# Fitting a helical minibinder to an acidic site on a Mor domain protein

The chemical problem at this site was how to cover a small hydrophobic patch surrounded by negative charge. A tyrosine, a valine and a leucine offered surface to pack against, but the glutamates and aspartate beside them would be costly to bury without polar partners. The target was a Mor transcription activator domain-containing protein from Sphingomonas, and the binder was a 91-residue minibinder. Every structure and effect described here came from computer prediction rather than measurement.

Target sequence: MTRDTARSEQIEDVIHVIGSKNFMKLCEALGGTNVYVPKVISPNNVIRAAIGEKAAGLLSEYFSSTVLRLPKAHTRRQKVIELALSGQMTVAEAALACDYSERRVYQLLAAQKKDDNQLDLFA

Starting binder: SEEVDRLEELANRVMRAMAEEASTPEDKFHASAFTMLANRFVRRLRREPSRRDLRQFLNLARKQRKRFSKLPKTKRELEKLIKELEKILAQ

Modelled complex:
Amino acid sequence: MTRDTARSEQIEDVIHVIGSKNFMKLCEALGGTNVYVPKVISPNNVIRAAIGEKAAGLLSEYFSSTVLRLPKAHTRRQKVIELALSGQMTVAEAALACDYSERRVYQLLAAQKKDDNQLDLFA
Amino acid sequence: SEEVDRLEELANRVMRAMAEEASTPEDKFHASAFTMLANRFVRRLRREPSRRDLRQFLNLARKQRKRFSKLPKTKRELEKLIKELEKILAQ
Repeated sequence: MTRDTARSEQIEDVIHVIGSKNFMKLCEALGGTNVYVPKVISPNNVIRAAIGEKAAGLLSEYFSSTVLRLPKAHTRRQKVIELALSGQMTVAEAALACDYSERRVYQLLAAQKKDDNQLDLFA
Repeated sequence: SEEVDRLEELANRVMRAMAEEASTPEDKFHASAFTMLANRFVRRLRREPSRRDLRQFLNLARKQRKRFSKLPKTKRELEKLIKELEKILAQ
């Protein structure tokens, strides 16, 4: 079991409990850090500030006294491309998760492939 | 191990009681969360013994006993799981 696999499992479990939108907000506020989840969420707690009282309460209930290893926040563009290419979901599912239309995601994927092919305009 | 097999059996009994008694959307959500996390703990413990994981599993069970205190079968099965976890941790 690699370190990335254990982190993936933690992320999967957190998303199940607080939802993907709240997970994105958490990463935008605290991404790239190790965040301790207290047993009691105080009014001034940074988790509560990032995702609100209800979602912070769910984290406290299910993940208290653990350290969440949050990934660095990615741009919405980077995230939708990563999800669509992962093989773990469809383009439609990735678009919905990241607030894009399907057409926009296909445009982003096409642009990503063109960027990888520097000056090869005809391949 | 026999201890992990016993914990898995007790966790499955809780899940069956929740499936029988959880009727509101809120109760069903928390039953789903318990199912996911309990299965994760059993899998981790089967792979490698961990007193930290046992303690976290116990914390989960205790919080759900409080949440489901009005569901008699679910509460009863959670109490059995809690007692087994406490027994293992006391060793």

In the starting model, binder helix 2 laid Phe29, His30, Ala33 and Leu37 over the patch formed by target Val17, Leu58 and Tyr62, while its Arg40 met target Glu9, Glu12 and Asp13. Binder helix 3 approached target Glu61 and Tyr62 through Leu60, Lys63, Gln64 and Arg67. All changes were in the binder, and each mutant was built on, and compared with, the best design so far.

## Helix 3 and the area around target Glu61

Following Asp53Arg, the complex showed essentially unchanged predicted binding, and the change was set aside. Neither side chain made a steady target contact from this helix 3 position. Nearby, binder Arg44 gained a salt bridge to target Glu9 and binder Lys63 switched hydrogen-bond partners, with no net benefit.

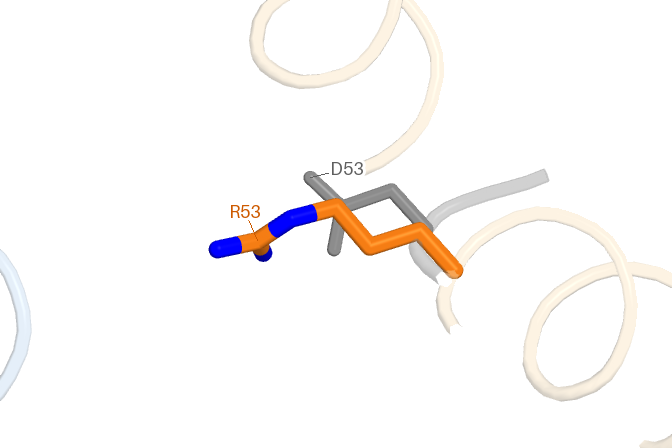
Asp53Arg, with the old side chain in gray and the new one in orange; target residues, blue in these close-ups, are too distant to appear here. The close-ups each come from a single predicted structure, whose polar contacts are dashed; only those that persist from model to model count as bonds in the text.

The Gln64Phe mutant was one to drop, predicted to bind far worse. On helix 3, the glutamine had hydrogen-bonded to target Glu61 while resting against Tyr62. Phenylalanine cannot donate that bond and may have crowded the acid, although the mutant's placement was too uncertain to confirm this.

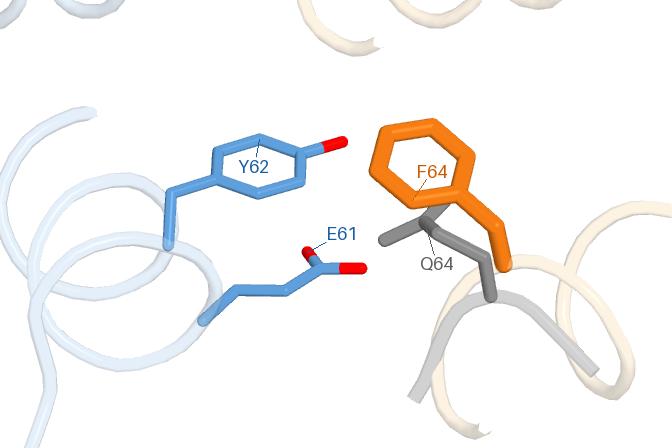
Gln64Phe beside target Glu61 and Tyr62.

## The acidic cluster and the surroundings of target Tyr62

Basically, Ala33Leu with Arg40Tyr pushed predicted binding sharply downward. These helix 2 changes enlarged a small residue lying against target Tyr62 and removed the charge that paired with target Glu9, Glu12 and Asp13. No reliable docking emerged, and either change could have been responsible.

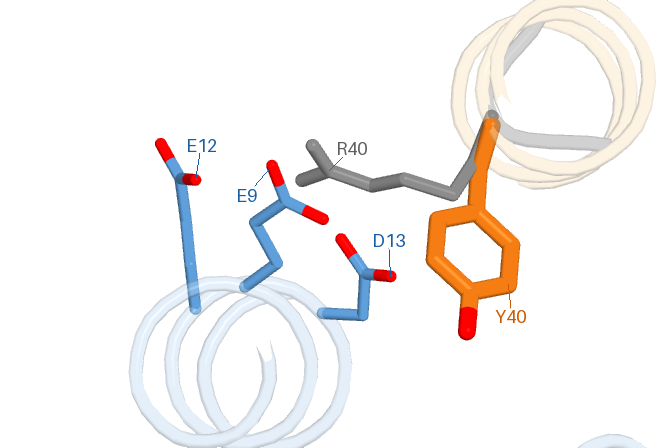
Arg40Tyr near target Glu9, Glu12 and Asp13, with the mutant laid onto the earlier design's pose.

Following Arg40Leu alone, the binder was expected to hold the target much less tightly. Leucine offered neither the reach nor the charge to replace the arginine's salt bridges, and the model could not settle on a pose. This isolated binder Arg40 as important, probably because it compensated for the clustered acids.

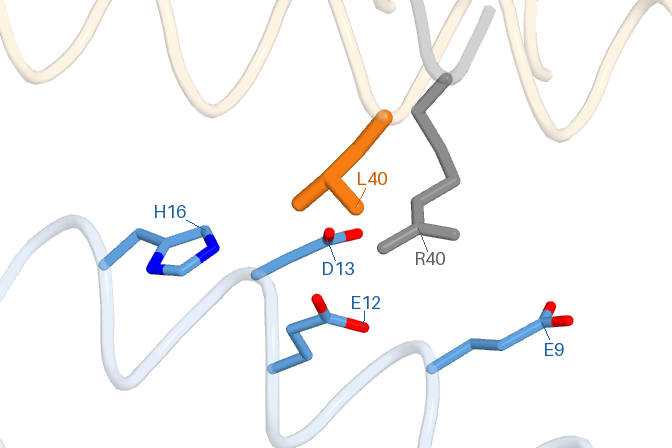
Arg40Leu with target Glu9, Glu12, Asp13 and His16.

The mutant combining His30Val and Ala33Leu came out with a large loss in computed affinity. Both original helix 2 residues had touched target Tyr62, and the histidine had also hydrogen-bonded to it, which a valine side chain cannot do. Without a trustworthy pose, loss of that bond could not be separated from a poor leucine fit.

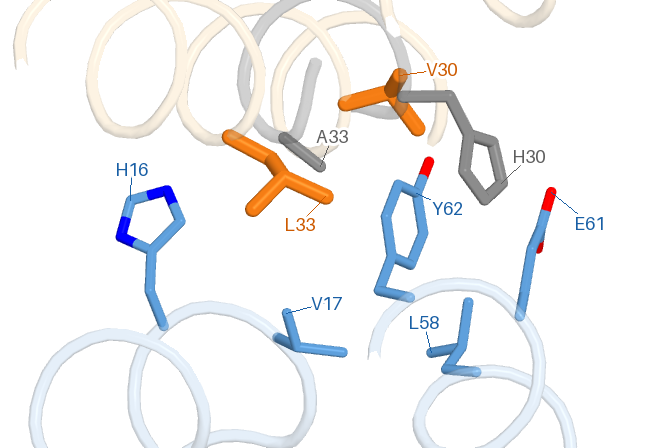
His30Val and Ala33Leu among target His16, Val17, Leu58, Glu61 and Tyr62.

Arg67Gln seemed to diminish modelled affinity severely. The arginine on helix 3 had formed a salt bridge with target Glu61, and without it the binder could not be placed confidently. Since glutamine can still donate hydrogen bonds, the result suggested that charge or length mattered here beyond simple polarity.

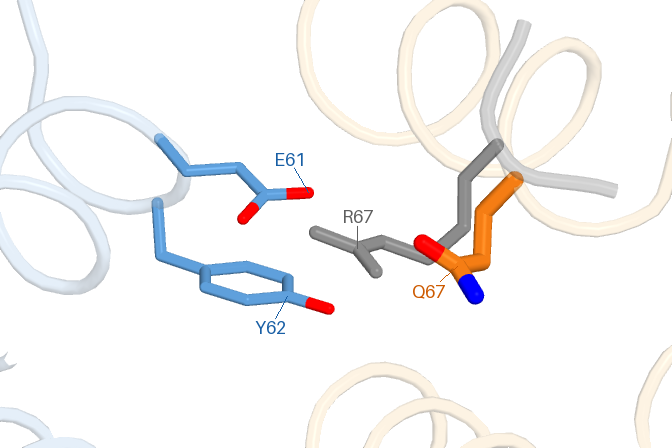
Arg67Gln next to target Glu61 and Tyr62.

## The flank of helix 2

Following Phe41Lys, the complex showed improved predicted binding, and this mutant became the best design so far. Neither residue touched the target steadily, while binder Phe29 lost contact with target Leu58 and binder Lys63 lost a bond to the backbone of target Glu61. The contacts therefore did not explain the gain, though longer-range attraction to the acidic surface was a possibility.

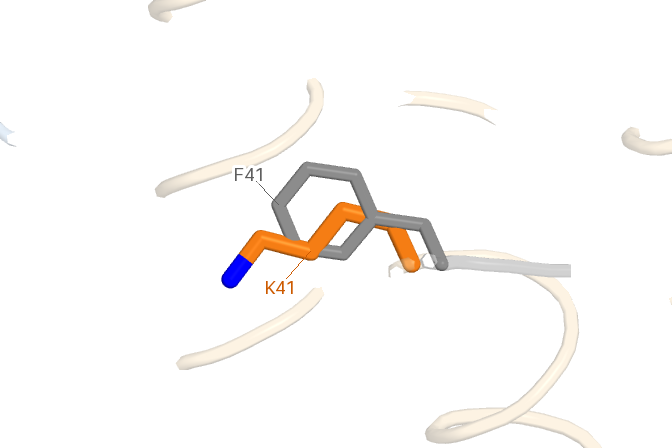
Phe41Lys, with no target residue near enough to draw.

The Arg46Glu mutant, built with Lys41 in place, was dropped for weaker predicted binding. Position 46 had no stable target partner before or after. Reversing its charge may have made the approach to an acidic site less favorable, but no direct contact accounted for the result.

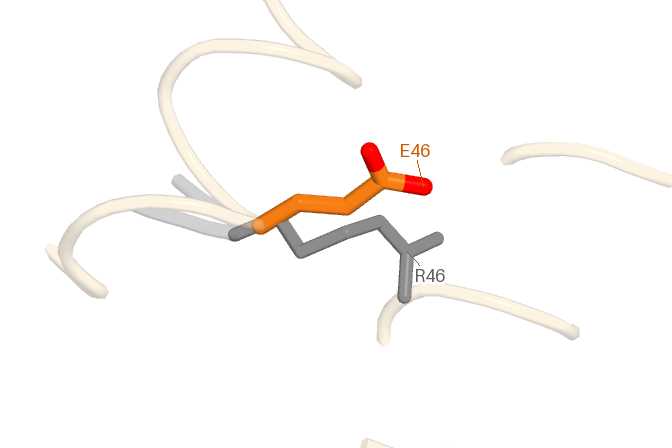
Arg46Glu, with the target too far away to be shown.

## The central binding face

Leu37Phe together with Lys63Tyr sent computed binding steeply downward. Binder Leu37 had sat in the middle of the helix 2 face against target Asp13, Tyr62 and Phe63. On helix 3, Lys63 had leaned on target Glu61 and bonded to the backbone of Ser60. The aromatic replacements may have been too bulky, but no dependable pose was available and neither was tried alone.

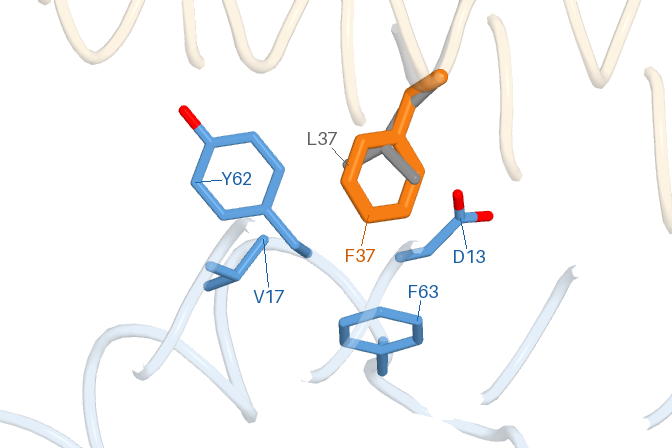
Leu37Phe amid target Asp13, Val17, Tyr62 and Phe63.

Following Ala33Ser, the binder was predicted to bind about as tightly as the best design so far, so alanine stayed. Serine preserved the packing against target Tyr62, and binder Lys63 picked up a bond to the backbone of target Lys39. A small hydroxyl was apparently tolerated without adding anything useful.

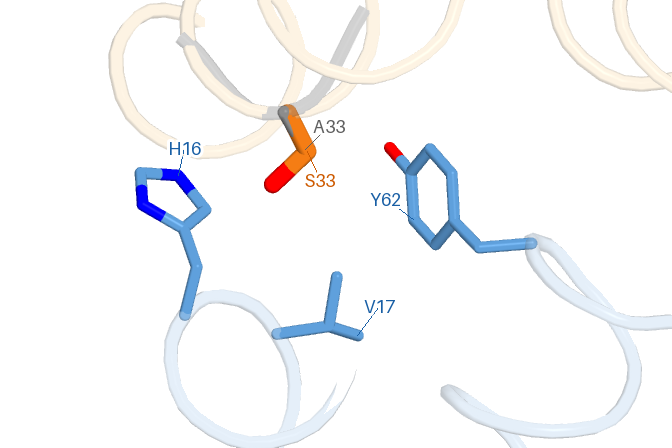
Ala33Ser facing target His16, Val17 and Tyr62.

The mutant carrying Arg40Lys and Arg47Leu registered a large loss in predicted affinity. Lys40 kept the salt bridge to target Asp13 but lost those to Glu9 and Glu12. Farther along helix 2, Leu47 only grazed target Met1, where the arginine had packed, and binder Ser32 lost its bond to target His16. Lysine's single amino group plausibly could not span the acids as a broad guanidinium had, though Arg47Leu also removed a positive charge.

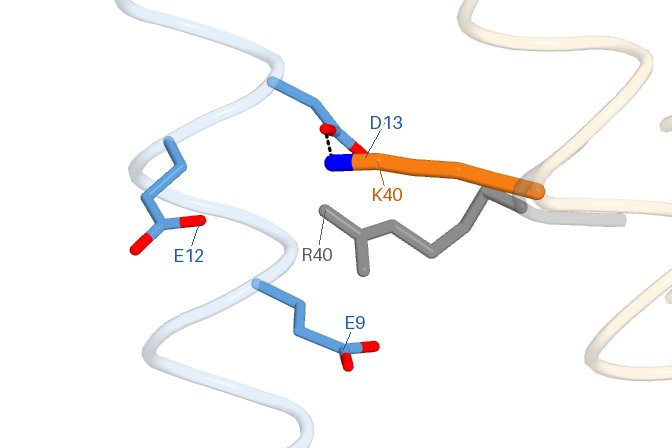
Arg40Lys opposite target Glu9, Glu12 and Asp13.

Met36Asn with Arg40Lys appeared to diminish computed affinity. Asn36 hydrogen-bonded to target Asp13 but gave up the methionine's packing against Asp13 and His16. Once more, Lys40 paired only with target Asp13, and binder Ser32 let go of target His16. The recurring pattern pointed toward arginine at position 40, although lysine was never tested there by itself.

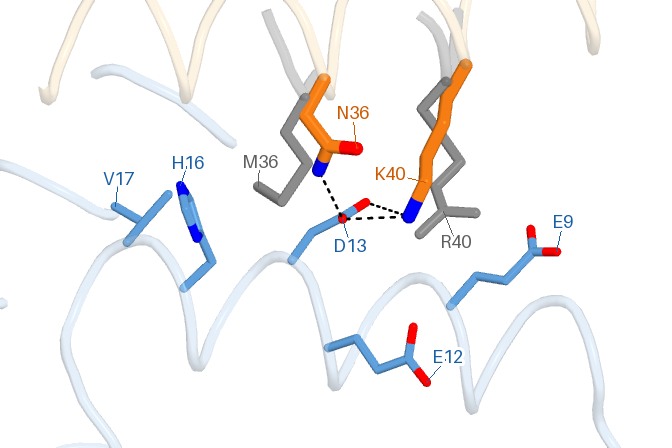
Met36Asn and Arg40Lys with target Glu9, Glu12, Asp13, His16 and Val17.

## The hydrophobic patch and the target's N-terminal end

Following Ala33Ile and Asp53Arg, the complex showed improved predicted binding, and both changes were carried forward with Lys41. Ile33 reached target Val17 as well as Tyr62, while Arg53 now lay against target Met1 and formed a salt bridge with Glu9. The pose shifted, bringing binder Lys41 to target Asp13 and moving binder Phe29 from target Val17 to Leu58. Binder Ser32 and Met36 lost their respective contacts with target His16 and Asp13.

Asp53Arg had made no clear difference in the starting design, so it was tempting to credit the isoleucine. However, the background had changed and the arginine now had partners, so the gain could only be assigned to the pair.

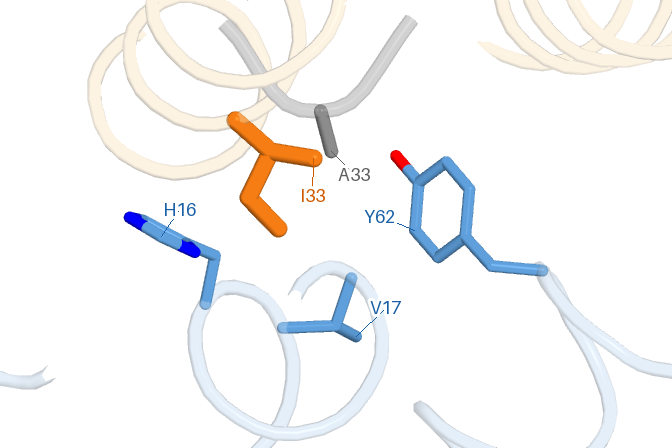
Ala33Ile beside target His16, Val17 and Tyr62.

The Ile33Leu and Arg52Ser mutant was one to discard, modelled as binding worse. Leu33 retained target Tyr62 but lost Val17. On helix 3, Ser52 gave up the arginine's packing against target Met1 and Ala6 and its salt bridge to Glu9, and binder Met36 also came away from target His16. Isoleucine's branching near the backbone may have suited the patch better, but every mutant with Leu33 carried a second change.

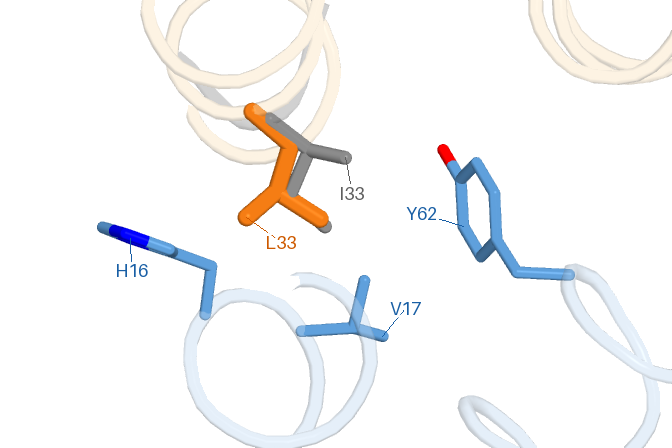
Ile33Leu near target His16, Val17 and Tyr62.

In short, His30Lys with Lys41Tyr pushed predicted binding downward. Lys30 stayed against target Tyr62 and gained a salt bridge to Glu61, but lacked the histidine's hydrogen bond to the tyrosine. Tyr41 merely brushed target Asp13, where lysine had paired with it. Target Tyr62 also gained packing from binder Leu37 while losing that of Lys63 and a bond from Gln64. The new interactions apparently did not repay the losses.

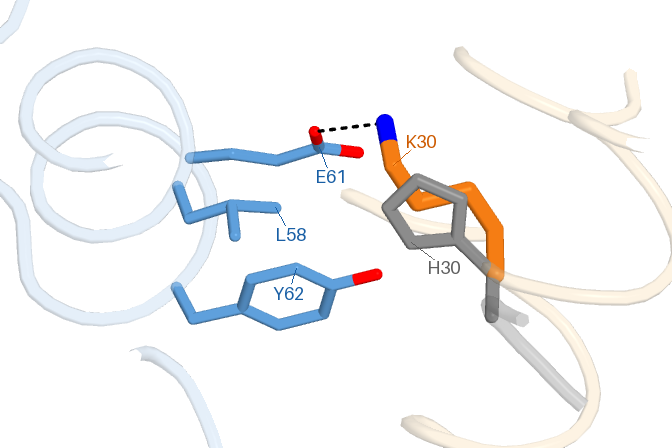
His30Lys with target Leu58, Glu61 and Tyr62.

## Target His16 and the rim of the site

Following Met36Tyr and Gln56Arg, the binder was expected to bind more tightly, and both changes were kept. Tyr36 took over the packing against target His16, where a flat ring might suit the imidazole. On helix 3, Arg56 just reached target Thr66, whereas the glutamine had no steady partner.

Elsewhere, binder Leu37 gained contact with target Tyr62, Gln64 bonded to target Glu61, and Arg44 switched from target Glu12 to Glu9. Binder Lys41 and Arg40 lost their respective contacts with target Asp13 and His16. Ring packing, added charge or this rearrangement could each have contributed.

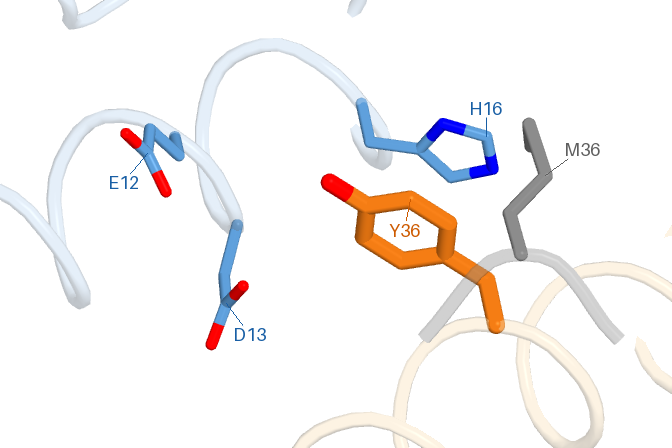
Met36Tyr alongside target Glu12, Asp13 and His16.

The Arg52Glu mutant came out with no appreciable change in computed affinity and was not retained. By then Arg52 only skimmed target Ala6, and the glutamate packed against target Met1. Binder Lys41, Arg44 and Arg56 gained polar contacts while Leu37 lost packing and Arg40 lost its bridge to target Asp13. These shifts may have cancelled out, and in this background position 52 did not appear to need a positive charge.

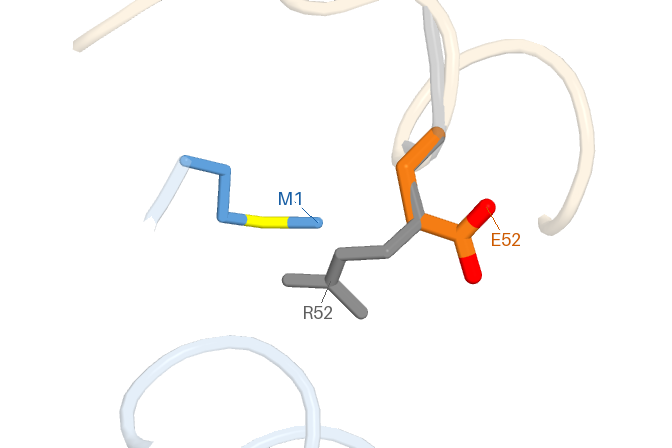
Arg52Glu near target Met1, with the old binder laid onto the new pose.

## The whole interface

The best design overall carried Ala33Ile, Met36Tyr, Phe41Lys, Asp53Arg and Gln56Arg. It was predicted to bind far better than the starting binder, and its interface was modelled with confidence.

Final binder: SEEVDRLEELANRVMRAMAEEASTPEDKFHASIFTYLANRKVRRLRREPSRRRLRRFLNLARKQRKRFSKLPKTKRELEKLIKELEKILAQ

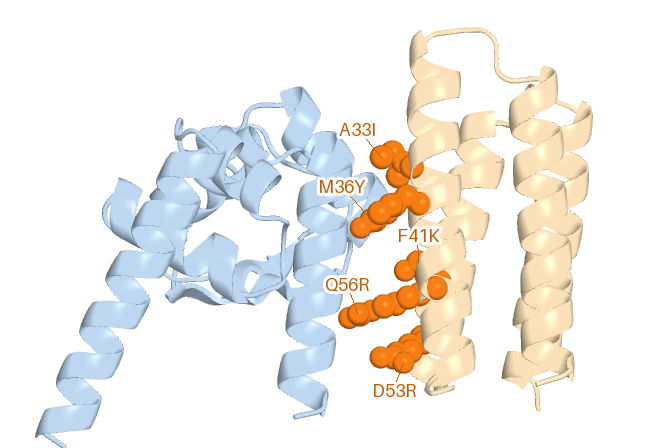
The final complex, with the target in pale blue, the binder in pale orange and side chains that differ from the start as orange spheres.

The predictions favored a closely fitted hydrophobic center. Binder Ile33 and Leu37 covered target Val17 and Tyr62, supported by Leu60 on the tyrosine, while the aromatic binder residues Phe29 and Tyr36 met target Leu58 and His16, respectively. Hydrogen-bonding side chains were favored alongside them, with binder His30 addressing target Tyr62 and Gln64 addressing both target Glu61 and Tyr62.

Around that center, the predictions favored arginines within reach of the acids. The clearest cases were binder Arg40, ending up on target Glu12 and Asp13, and binder Arg67 on target Glu61. Binder Arg44, Arg47 and Arg53 gathered around target Glu9. Charge on the periphery depended on position: lysine beat phenylalanine at 41 and arginine beat glutamate at 46, yet 52 tolerated a reversal.

The predictions argued most firmly against neutralizing binder Arg40 or Arg67, or replacing Gln64 with a nonpolar ring. On the weaker evidence of paired changes, they also discouraged lysine at 40, leucine at 33, replacing His30, and putting aromatic residues at 37 and 63.